# Nanobody mutations against a DUF4357 domain

The target is a DUF4357 domain-containing protein from Pseudomonadota, and the sequence used here may be just one domain of it. The binding site combines one face of a helix with neighbouring strands and loops. The binder is a 124-residue nanobody (VHH).

Target sequence: MKKQSILHCDIKGLKARGYLVPNGFLVLKGSEAVHAERPSVKKWPWPRNMRQKLLEDGALIDKDVRLEFTEDVEFSSPSAAAAVIHGGHTNGLTAWKDWKGKTLKDMGSV

Starting nanobody: QVQLQESGGGLVQAGGSLKLSCTASGLTDGIAVMGWFRQIARKKREFVASISRSRGRTNYLDSVKGRFIISRDDAKNTLYLQMNSLKPEDTAVYYCAAAWFYRKSYSESWYAYWGQGTQVTVSS

The predicted pose of the binder on its target:
């Protein structure tokens, strides 16, 4: 079958790119993530914990008003990837879109 | 939370074989890679092998390539390390580890979850 199309996750003018891989989601080097974490991390800290580990290991770097991926990073799911980019729990089926704005949910992702 | 439990360690003669197992339980859906590390007495813990959840990509420490085989059984949430042609230098505590991300790094700092370890002793 064809390789999956590049998907975009845009938030507050920041851009992230990635695509589905079998049993996971690959975020491409150069993708951006929000600097501030959402309040929800107090209740569901998994996105904060992921972001902290990526920063500690240098796979994300702090660029003052945003974070930036220094390398391709493979996540277990589109939702895990989106949570890092958004700074909190995020539905990956709606957060990742093709160039026409069509979400993974709209594509009937199976 | 993810819990990892190793088994299969023991005493074995040089040249022999041993198969380690690691069962993962809890919220395992967030795991992108699992691997094995070992700690030789009085030394830093070192990477041995890893396998990604997606695509099944494997990486090995150079000194174990061709002798050790990492694999996993997704239905049982179990990671394996088949260790062949064992040498006394392979004597160590072997740790199962799991991480949220796959990358080409061999660093233990990538891994968020760790088992308690299982002893492998290879006699001359």
């Amino acid at each position: 079958m064809k390789k999956q199309s590049i998907l975009h996750c845009d938030i507050k003018g920041l851009k992230a790119r990635g695509y589905l891989v079998p049993n996971g989601f690959l975020v491409l080097k150069g993708s951006e993530a929000v600097h501030a974490e959402r309040p929800s991390v107090k209740k569901w800290p998994w996105p904060r914990n992921m972001r902290q580990k990526l920063l500690e290991d240098g796979a994300l770097i702090d660029k003052d008003v945003r974070l930036e991926f220094t390398e391709d990073v493979e996540f277990s799911s589109p939702s895990a990837a989106a949570a890092v980019i958004h700074g909190g729990h995020t539905n990956g089926l709606t957060a990742w879109k093709d160039w026409k704005g069509k979400t993974l949910k709209d594509m009937g992702s199976v | 939370q993810v819990q990892l439990q190793e088994s299969g360690g023991g005493l074995v003669q040089a040249g022999g074989s041993l198969k380690l197992s690691c069962t993962a339980s809890g919220l395992t859906d967030g795991i992108a890679v699992m691997g094995w590390f070992r700690q030789i007495a009085r030394k830093k813990r070192e990477f041995v092998a890893s396998i990604s959840r997606s695509r099944g990509r494997t990486n090995y420490l150079d000194s174990v390539k061709g002798r050790f085989i990492i694999s996993r059984d997704d239905a049982k949430n179990t990671l394996y390390l088949q260790m062949n042609s064992l040498k006394p230098e392979d004597t160590a505590v072997y740790y199962c580890a799991a991480a949220w991300f796959y990358r080409k790094s061999y660093s233990e700092s990538w891994y968020a979850y760790w088992g308690q370890g299982t002893q492998v002793t290879v006699s001359s």

All structures and effects on binding described here come from computation, with none measured in the laboratory. Residues are numbered sequentially along each chain, without an antibody numbering scheme.

On the target, the helix contributes Trp46, Asn49, Met50, Lys53, Leu54 and Asp57. Beside it lie the strand residues Val73, Glu74 and Phe75, flanked by Glu71 and Ser76, and a turn running from Val21 to Gly24. In the starting model, the nanobody's CDR3 covers the helix and reaches this strand, CDR1 meets Ser76, and CDR2 contacts Glu74 and the turn.

Each variant is made from the best design so far, called the parent sequence, and compared with it.

## Arg53 to Pro

Mutating the binder's Arg53 to Pro decreases predicted affinity. This CDR2 arginine only grazes target Asn23 and Ser76, yet the proline variant cannot be placed reliably on the target. So little contact is at stake that the cause may lie within the loop, where proline would restrict the backbone and remove an amide hydrogen. Arg53 stays.

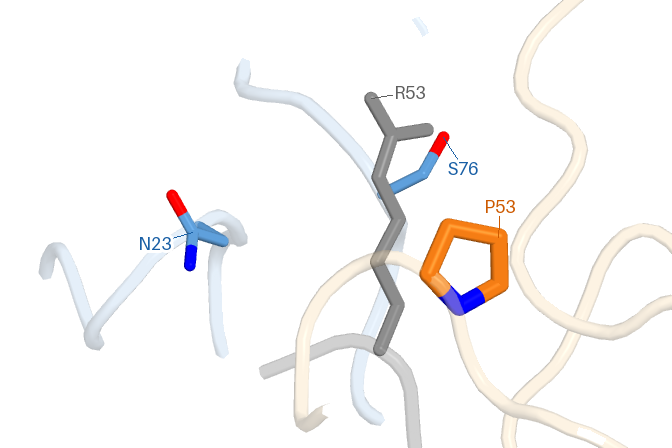
Arg53 to Pro near target Asn23 and Ser76, with the old side chain in gray, the new one in orange and the target's residues in blue. Only one of the repeated predictions is pictured each time, with dashes for its possible hydrogen bonds; a bond that most other predictions lack is treated as absent in the text.

## Tyr102 to Met

Changing Tyr102 to Met in CDR3 is predicted to be damaging. The tyrosine rests against target Glu74, and the two residues share a hydrogen bond between their backbones. Methionine could in principle make the same bond, but the variant has no dependable binding mode. The contacts do not explain why, and the mutation is dropped.

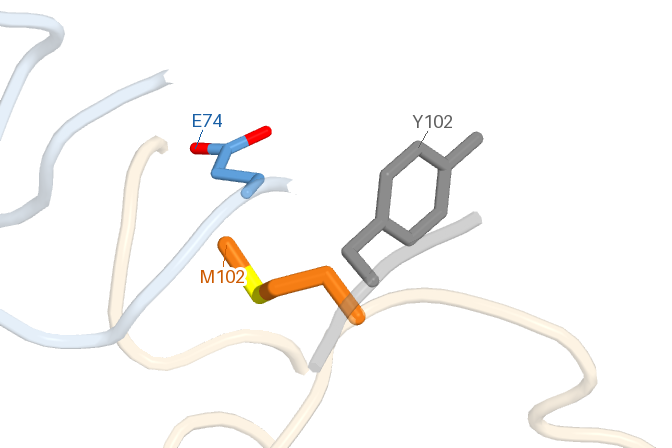
Tyr102 to Met beside target Glu74.

## Phe101 to Leu

With Leu in place of Phe101, the modelled interface deteriorates. This CDR3 phenylalanine sits between the target's helix and strand, against Met50, Leu54, Val73, Phe75 and Lys53. Leucine is also hydrophobic, but its variant yields no convincing complex. A smaller, branched side chain probably cannot fill the space that the flat ring occupies, so Phe101 is retained.

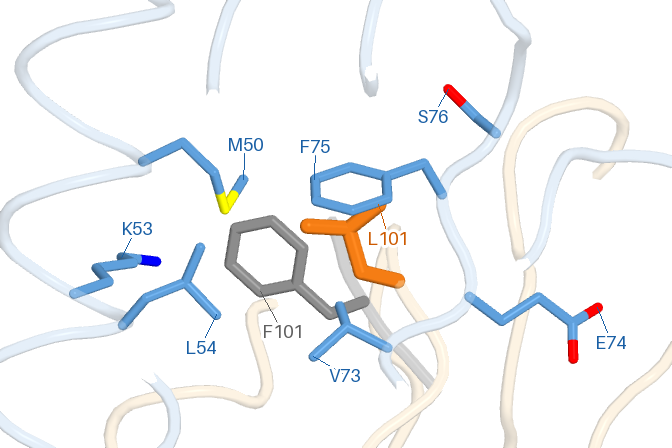
Phe101 to Leu among target Met50, Lys53, Leu54, Val73 and Phe75.

## Ser54 to Arg

The predicted effect of mutating Ser54 to Arg is negative. In the parent sequence, this CDR2 serine hydrogen-bonds to target Glu74. Arginine might seem a natural partner for a glutamate, but its variant's position on the target is uncertain. The long side chain may be too large for a spot where serine already reaches the acid. The parent sequence is unchanged.

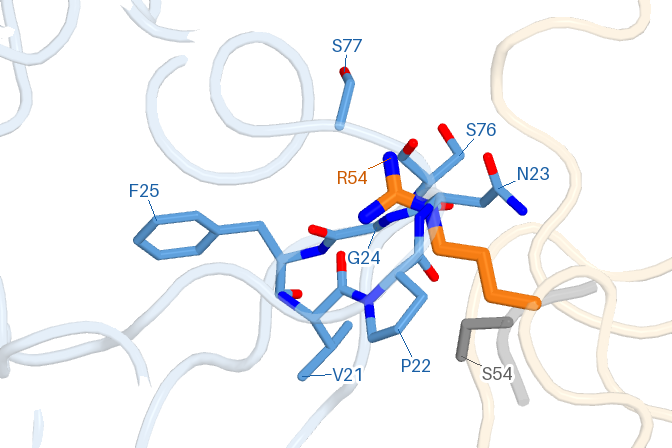
Ser54 to Arg, with the variant laid onto the earlier design's pose, near target Val21 to Phe25, Ser76 and Ser77.

## Arg53 to Leu

Predicted affinity falls when Arg53 is changed to Leu. The faint contacts with target Asn23 and Ser76 give way to a model with no trustworthy docking. Leucine lacks proline's backbone restrictions, so those cannot account for both results. Both mutations remove a charged, polar side chain, which may suit this polar edge of the site, although the contacts leave the reason open. Arginine is kept.

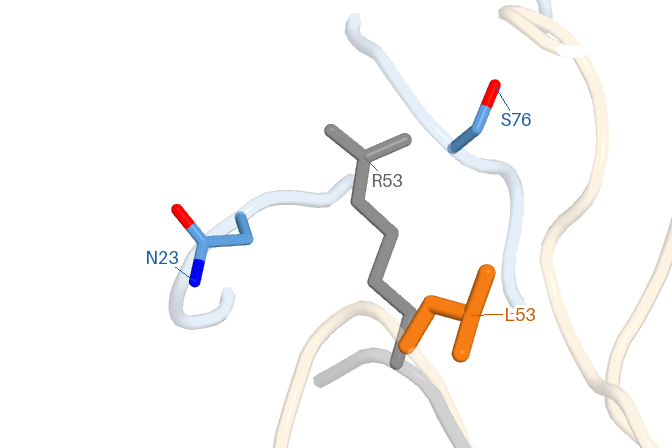
Arg53 to Leu near target Asn23 and Ser76.

## Phe101 to Val

Replacing Phe101 with Val is predicted to be damaging. Valine is shorter than leucine and would be expected to reach even less of the surface formed by target Met50, Lys53, Leu54, Val73 and Phe75. No reliable complex emerges, which suggests that this hydrophobic patch needs bulk as well as nonpolar character. The mutation is set aside.

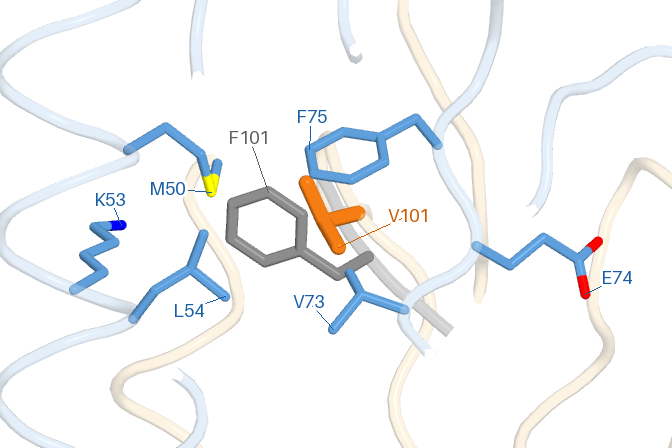
Phe101 to Val facing target Met50, Lys53, Leu54, Val73 and Phe75.

## Ala32 to Tyr

Mutating Ala32 to Tyr in CDR1 increases predicted affinity. Alanine contacts only target Ser76. Tyrosine extends across Asn23, Gly24, Glu74, Phe75 and Ser76, and forms a hydrogen bond to Glu74.

CDR2 adjusts around it: the binder's Arg57 gains a salt bridge with Glu74, while Ser54 loses its bond to that residue and Arg55 leaves target Val21. The wider coverage and new polar contacts apparently outweigh these losses. Tyr32 enters the parent sequence.

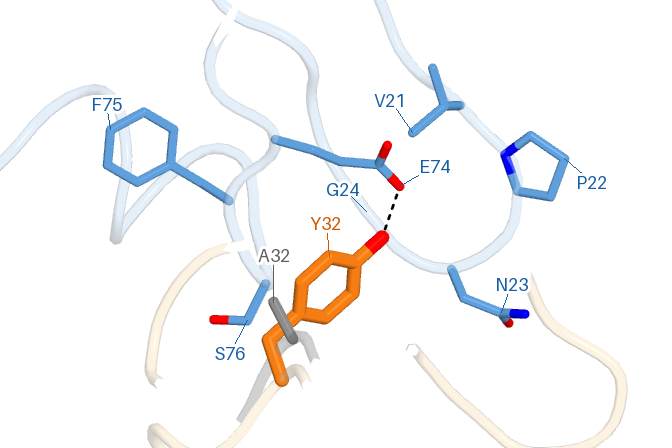
Ala32 to Tyr beside target Asn23, Gly24, Glu74, Phe75 and Ser76.

## Tyr111 to Asn

The mutation of Tyr111 to Asn has a strongly negative predicted effect. This CDR3 tyrosine makes only marginal contact with target Lys53, yet without it the nanobody has no well-defined place on the target. Direct contact cannot explain so large a loss. The ring may instead support the fold of CDR3, a job that a small polar amide would do poorly. Tyr111 remains.

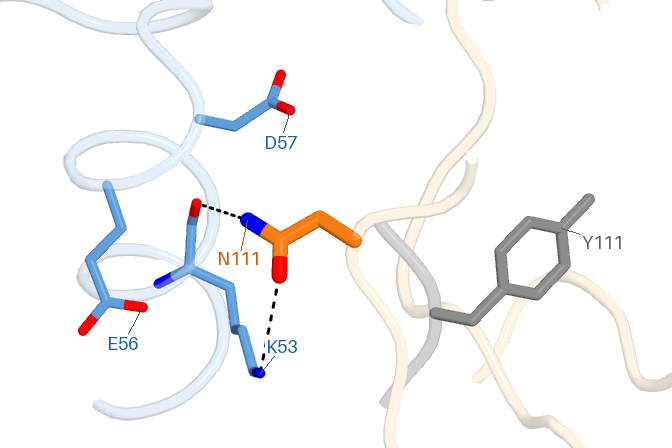
Tyr111 to Asn near target Lys53, Glu56 and Asp57.

## Phe101 to Gln

When Phe101 becomes Gln, the modelled interface deteriorates sharply. The ring's packing against target Met50, Lys53, Leu54, Val73 and Phe75 is given up, and no credible arrangement replaces it. Burying an amide among mostly nonpolar groups would cost it its hydrogen bonds to water with little in return. Together with leucine and valine, this points to a need for a large hydrophobic ring, and the parent sequence keeps it.

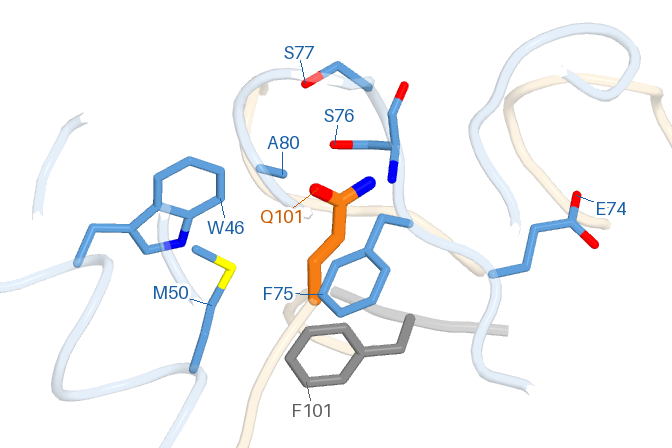
Phe101 to Gln, with the variant laid onto the earlier design's pose, near target Trp46, Met50, Glu74, Phe75 and Ser76.

## Tyr32 to Asp

Predicted affinity decreases when Tyr32 is mutated to Asp. Of the tyrosine's contacts, aspartate keeps only the one with target Ser76, and it brings a negative charge close to Glu74.

The nanobody shifts on the target. Its Gly30 and Arg53 gain hydrogen bonds to Ser76, and Asp29 meets target Trp46. However, Tyr102 loses both its backbone bond and its packing with Glu74, and Trp110 leaves target Leu54. Repulsion between the acids is a likely cause of the shift. Tyr32 is kept.

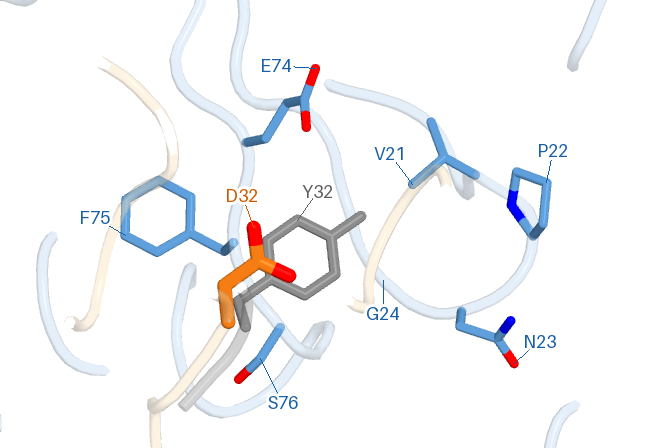
Tyr32 to Asp beside target Asn23, Gly24, Glu74, Phe75 and Ser76.

## Tyr102 to Ala

Changing Tyr102 to Ala is predicted to be tolerated, with no clear gain or loss. Alanine preserves the backbone hydrogen bond with target Glu74 and still lies against that residue. Elsewhere, the binder's Arg103 gains a hydrogen bond to the backbone of target Asp57, and Tyr32 loses contact with Asn23. The ring at 102 therefore seems dispensable in this parent sequence, which leaves the earlier methionine result unexplained. The mutation is not carried forward.

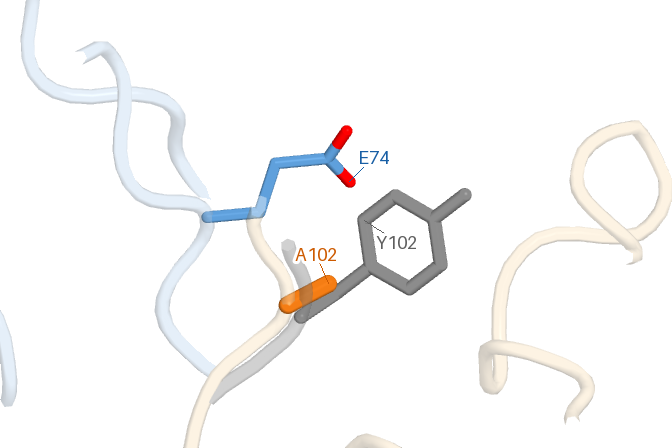
Tyr102 to Ala beside target Glu74.

## Tyr32 to Asn

The modelled interface improves when Tyr32 is mutated to Asn. Asparagine gives up the ring's broad coverage, but hydrogen-bonds to the backbone of target Glu74 and stays against Ser76. The binder's Gly30 gains a backbone hydrogen bond to Ser76, and the CDR2 contacts displaced by tyrosine return: Ser54 with Glu74, and Arg55 with Val21.

Asparagine and aspartate are nearly the same size, so their opposite outcomes probably reflect charge and the amide's ability to donate a hydrogen bond. Compared with tyrosine, the compact amide seems to engage Glu74 while leaving room for CDR2. Asn32 becomes part of the parent sequence.

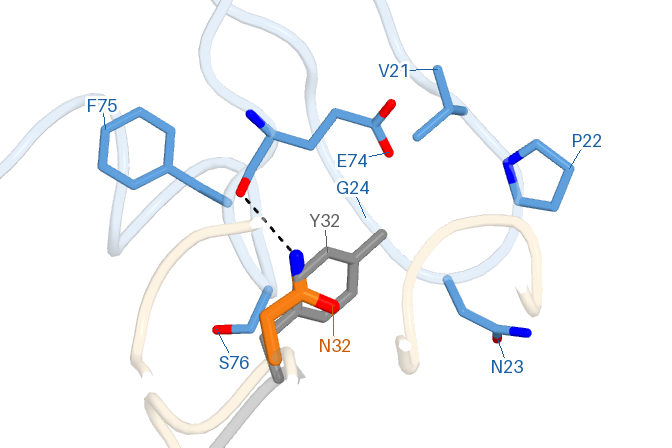
Tyr32 to Asn beside target Asn23, Gly24, Glu74, Phe75 and Ser76.

## Tyr111 to Phe

Mutating Tyr111 to Phe leaves predicted affinity about the same. Either ring just brushes target Lys53, so the hydroxyl appears to add little. Set against the large predicted loss with asparagine, this supports the idea that the ring has a structural role within the nanobody. With no gain on offer, tyrosine stays.

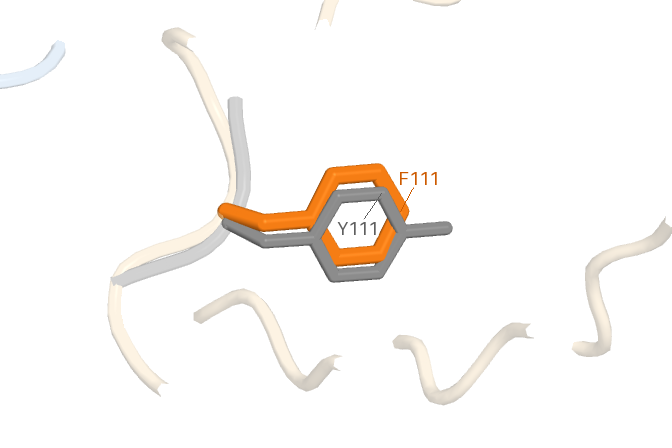
Tyr111 to Phe, with no target residue close enough to be drawn.

## Trp110 to Gln

The mutation of Trp110 to Gln in CDR3 is predicted to be advantageous. Although the tryptophan lay against target Leu54 and Asp57 in the starting model, in the current parent sequence it only skims Lys53 and Asp57. Glutamine does the same, so the contacts do not explain the gain. One possibility is that a polar amide suits this charged rim better than a large, poorly buried ring. Gln110 is carried forward.

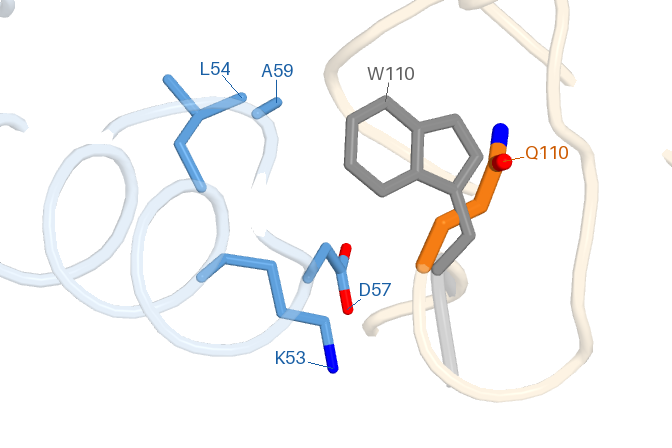
Trp110 to Gln near target Lys53, Leu54, Asp57 and Ala59.

## Tyr102 to Leu

With Tyr102 changed to Leu, the predicted effect is roughly neutral. Leucine maintains both the backbone hydrogen bond and the packing with target Glu74. The binder's Asp29 gains a backbone hydrogen bond to target Ser76 and Arg55 settles against Pro22, while Arg57 loses its salt bridge with Glu74. These changes may offset one another, and the parent sequence keeps Tyr102.

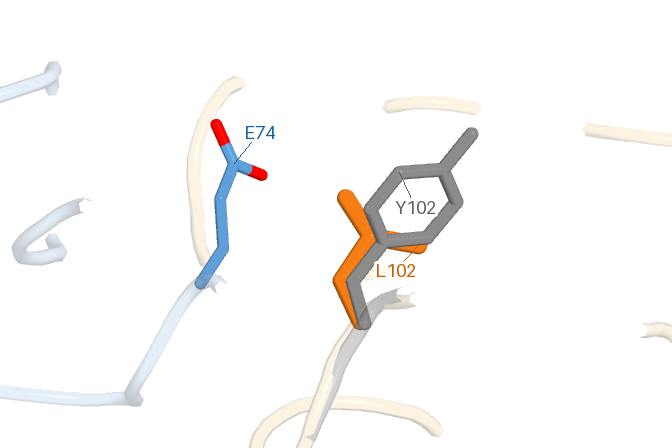
Tyr102 to Leu beside target Glu74.

## Tyr102 to Ile

Replacing Tyr102 with Ile lowers predicted affinity. The backbone bond and packing with target Glu74 survive, and the binder's Arg103 gains contact with target Asp57. Arg57 loses its salt bridge with Glu74, but that also happens with leucine, so it cannot by itself explain the decrease. Isoleucine's branch next to the backbone might fit the loop less well, though that would not account for methionine. The mutation is not adopted.

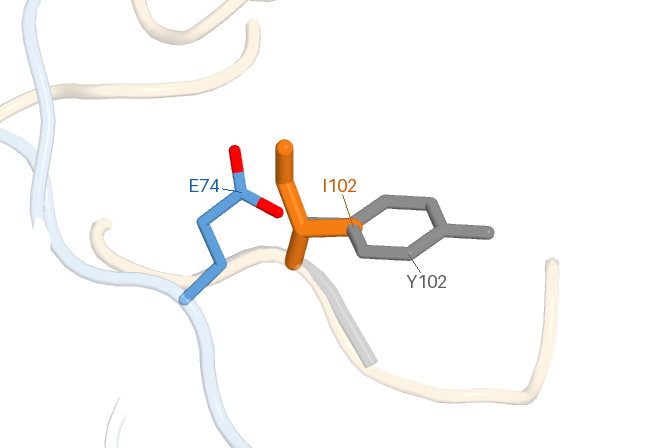
Tyr102 to Ile beside target Glu74.

## The final design

The best design overall differs from the start by Ala32 to Asn and Trp110 to Gln. Its predicted affinity is far higher than that of the starting nanobody, and its interface is modelled with moderate confidence.

Final nanobody: QVQLQESGGGLVQAGGSLKLSCTASGLTDGINVMGWFRQIARKKREFVASISRSRGRTNYLDSVKGRFIISRDDAKNTLYLQMNSLKPEDTAVYYCAAAWFYRKSYSESQYAYWGQGTQVTVSS

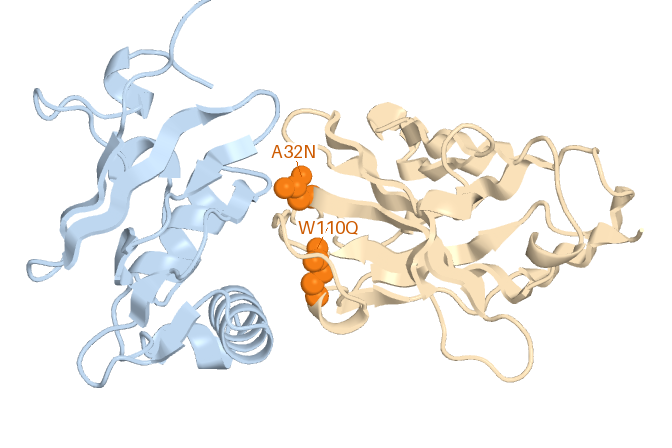
The whole final complex, with the target in pale blue, the binder in pale orange and the side chains that differ from the start, Asn32 and Gln110, as orange spheres.

## What this target wants from a binder

The predictions favor a large aromatic side chain in the patch formed by target Met50, Lys53, Leu54, Val73 and Phe75. The binder's Phe101 fills this role, and the smaller or polar replacements all fare worse. Next to it, Trp100 covers the helix at Trp46, Asn49, Met50 and Lys53, Ser109 makes a backbone hydrogen bond to Lys53, and Arg103 forms salt bridges with Asp57 and Glu71. These positions were not varied, so their importance rests on the model alone.

Target Glu74 is the polar centre of the site. It hydrogen-bonds with the binder's Asn32, Ser54 and the backbone of Tyr102, and forms salt bridges with Arg55 and Arg57. The predictions favor a neutral hydrogen-bond donor at 32, asparagine above tyrosine, and disfavor an acid there. At 54 they prefer the small serine to arginine. At 102, tyrosine, alanine and leucine all preserve the backbone bond at no clear predicted cost, whereas methionine and isoleucine are better avoided.

At the rim, sparse contact does not mean that a residue can be changed freely. The predictions favor arginine over proline or leucine at 53, an aromatic ring at 111, and polar glutamine over tryptophan at 110.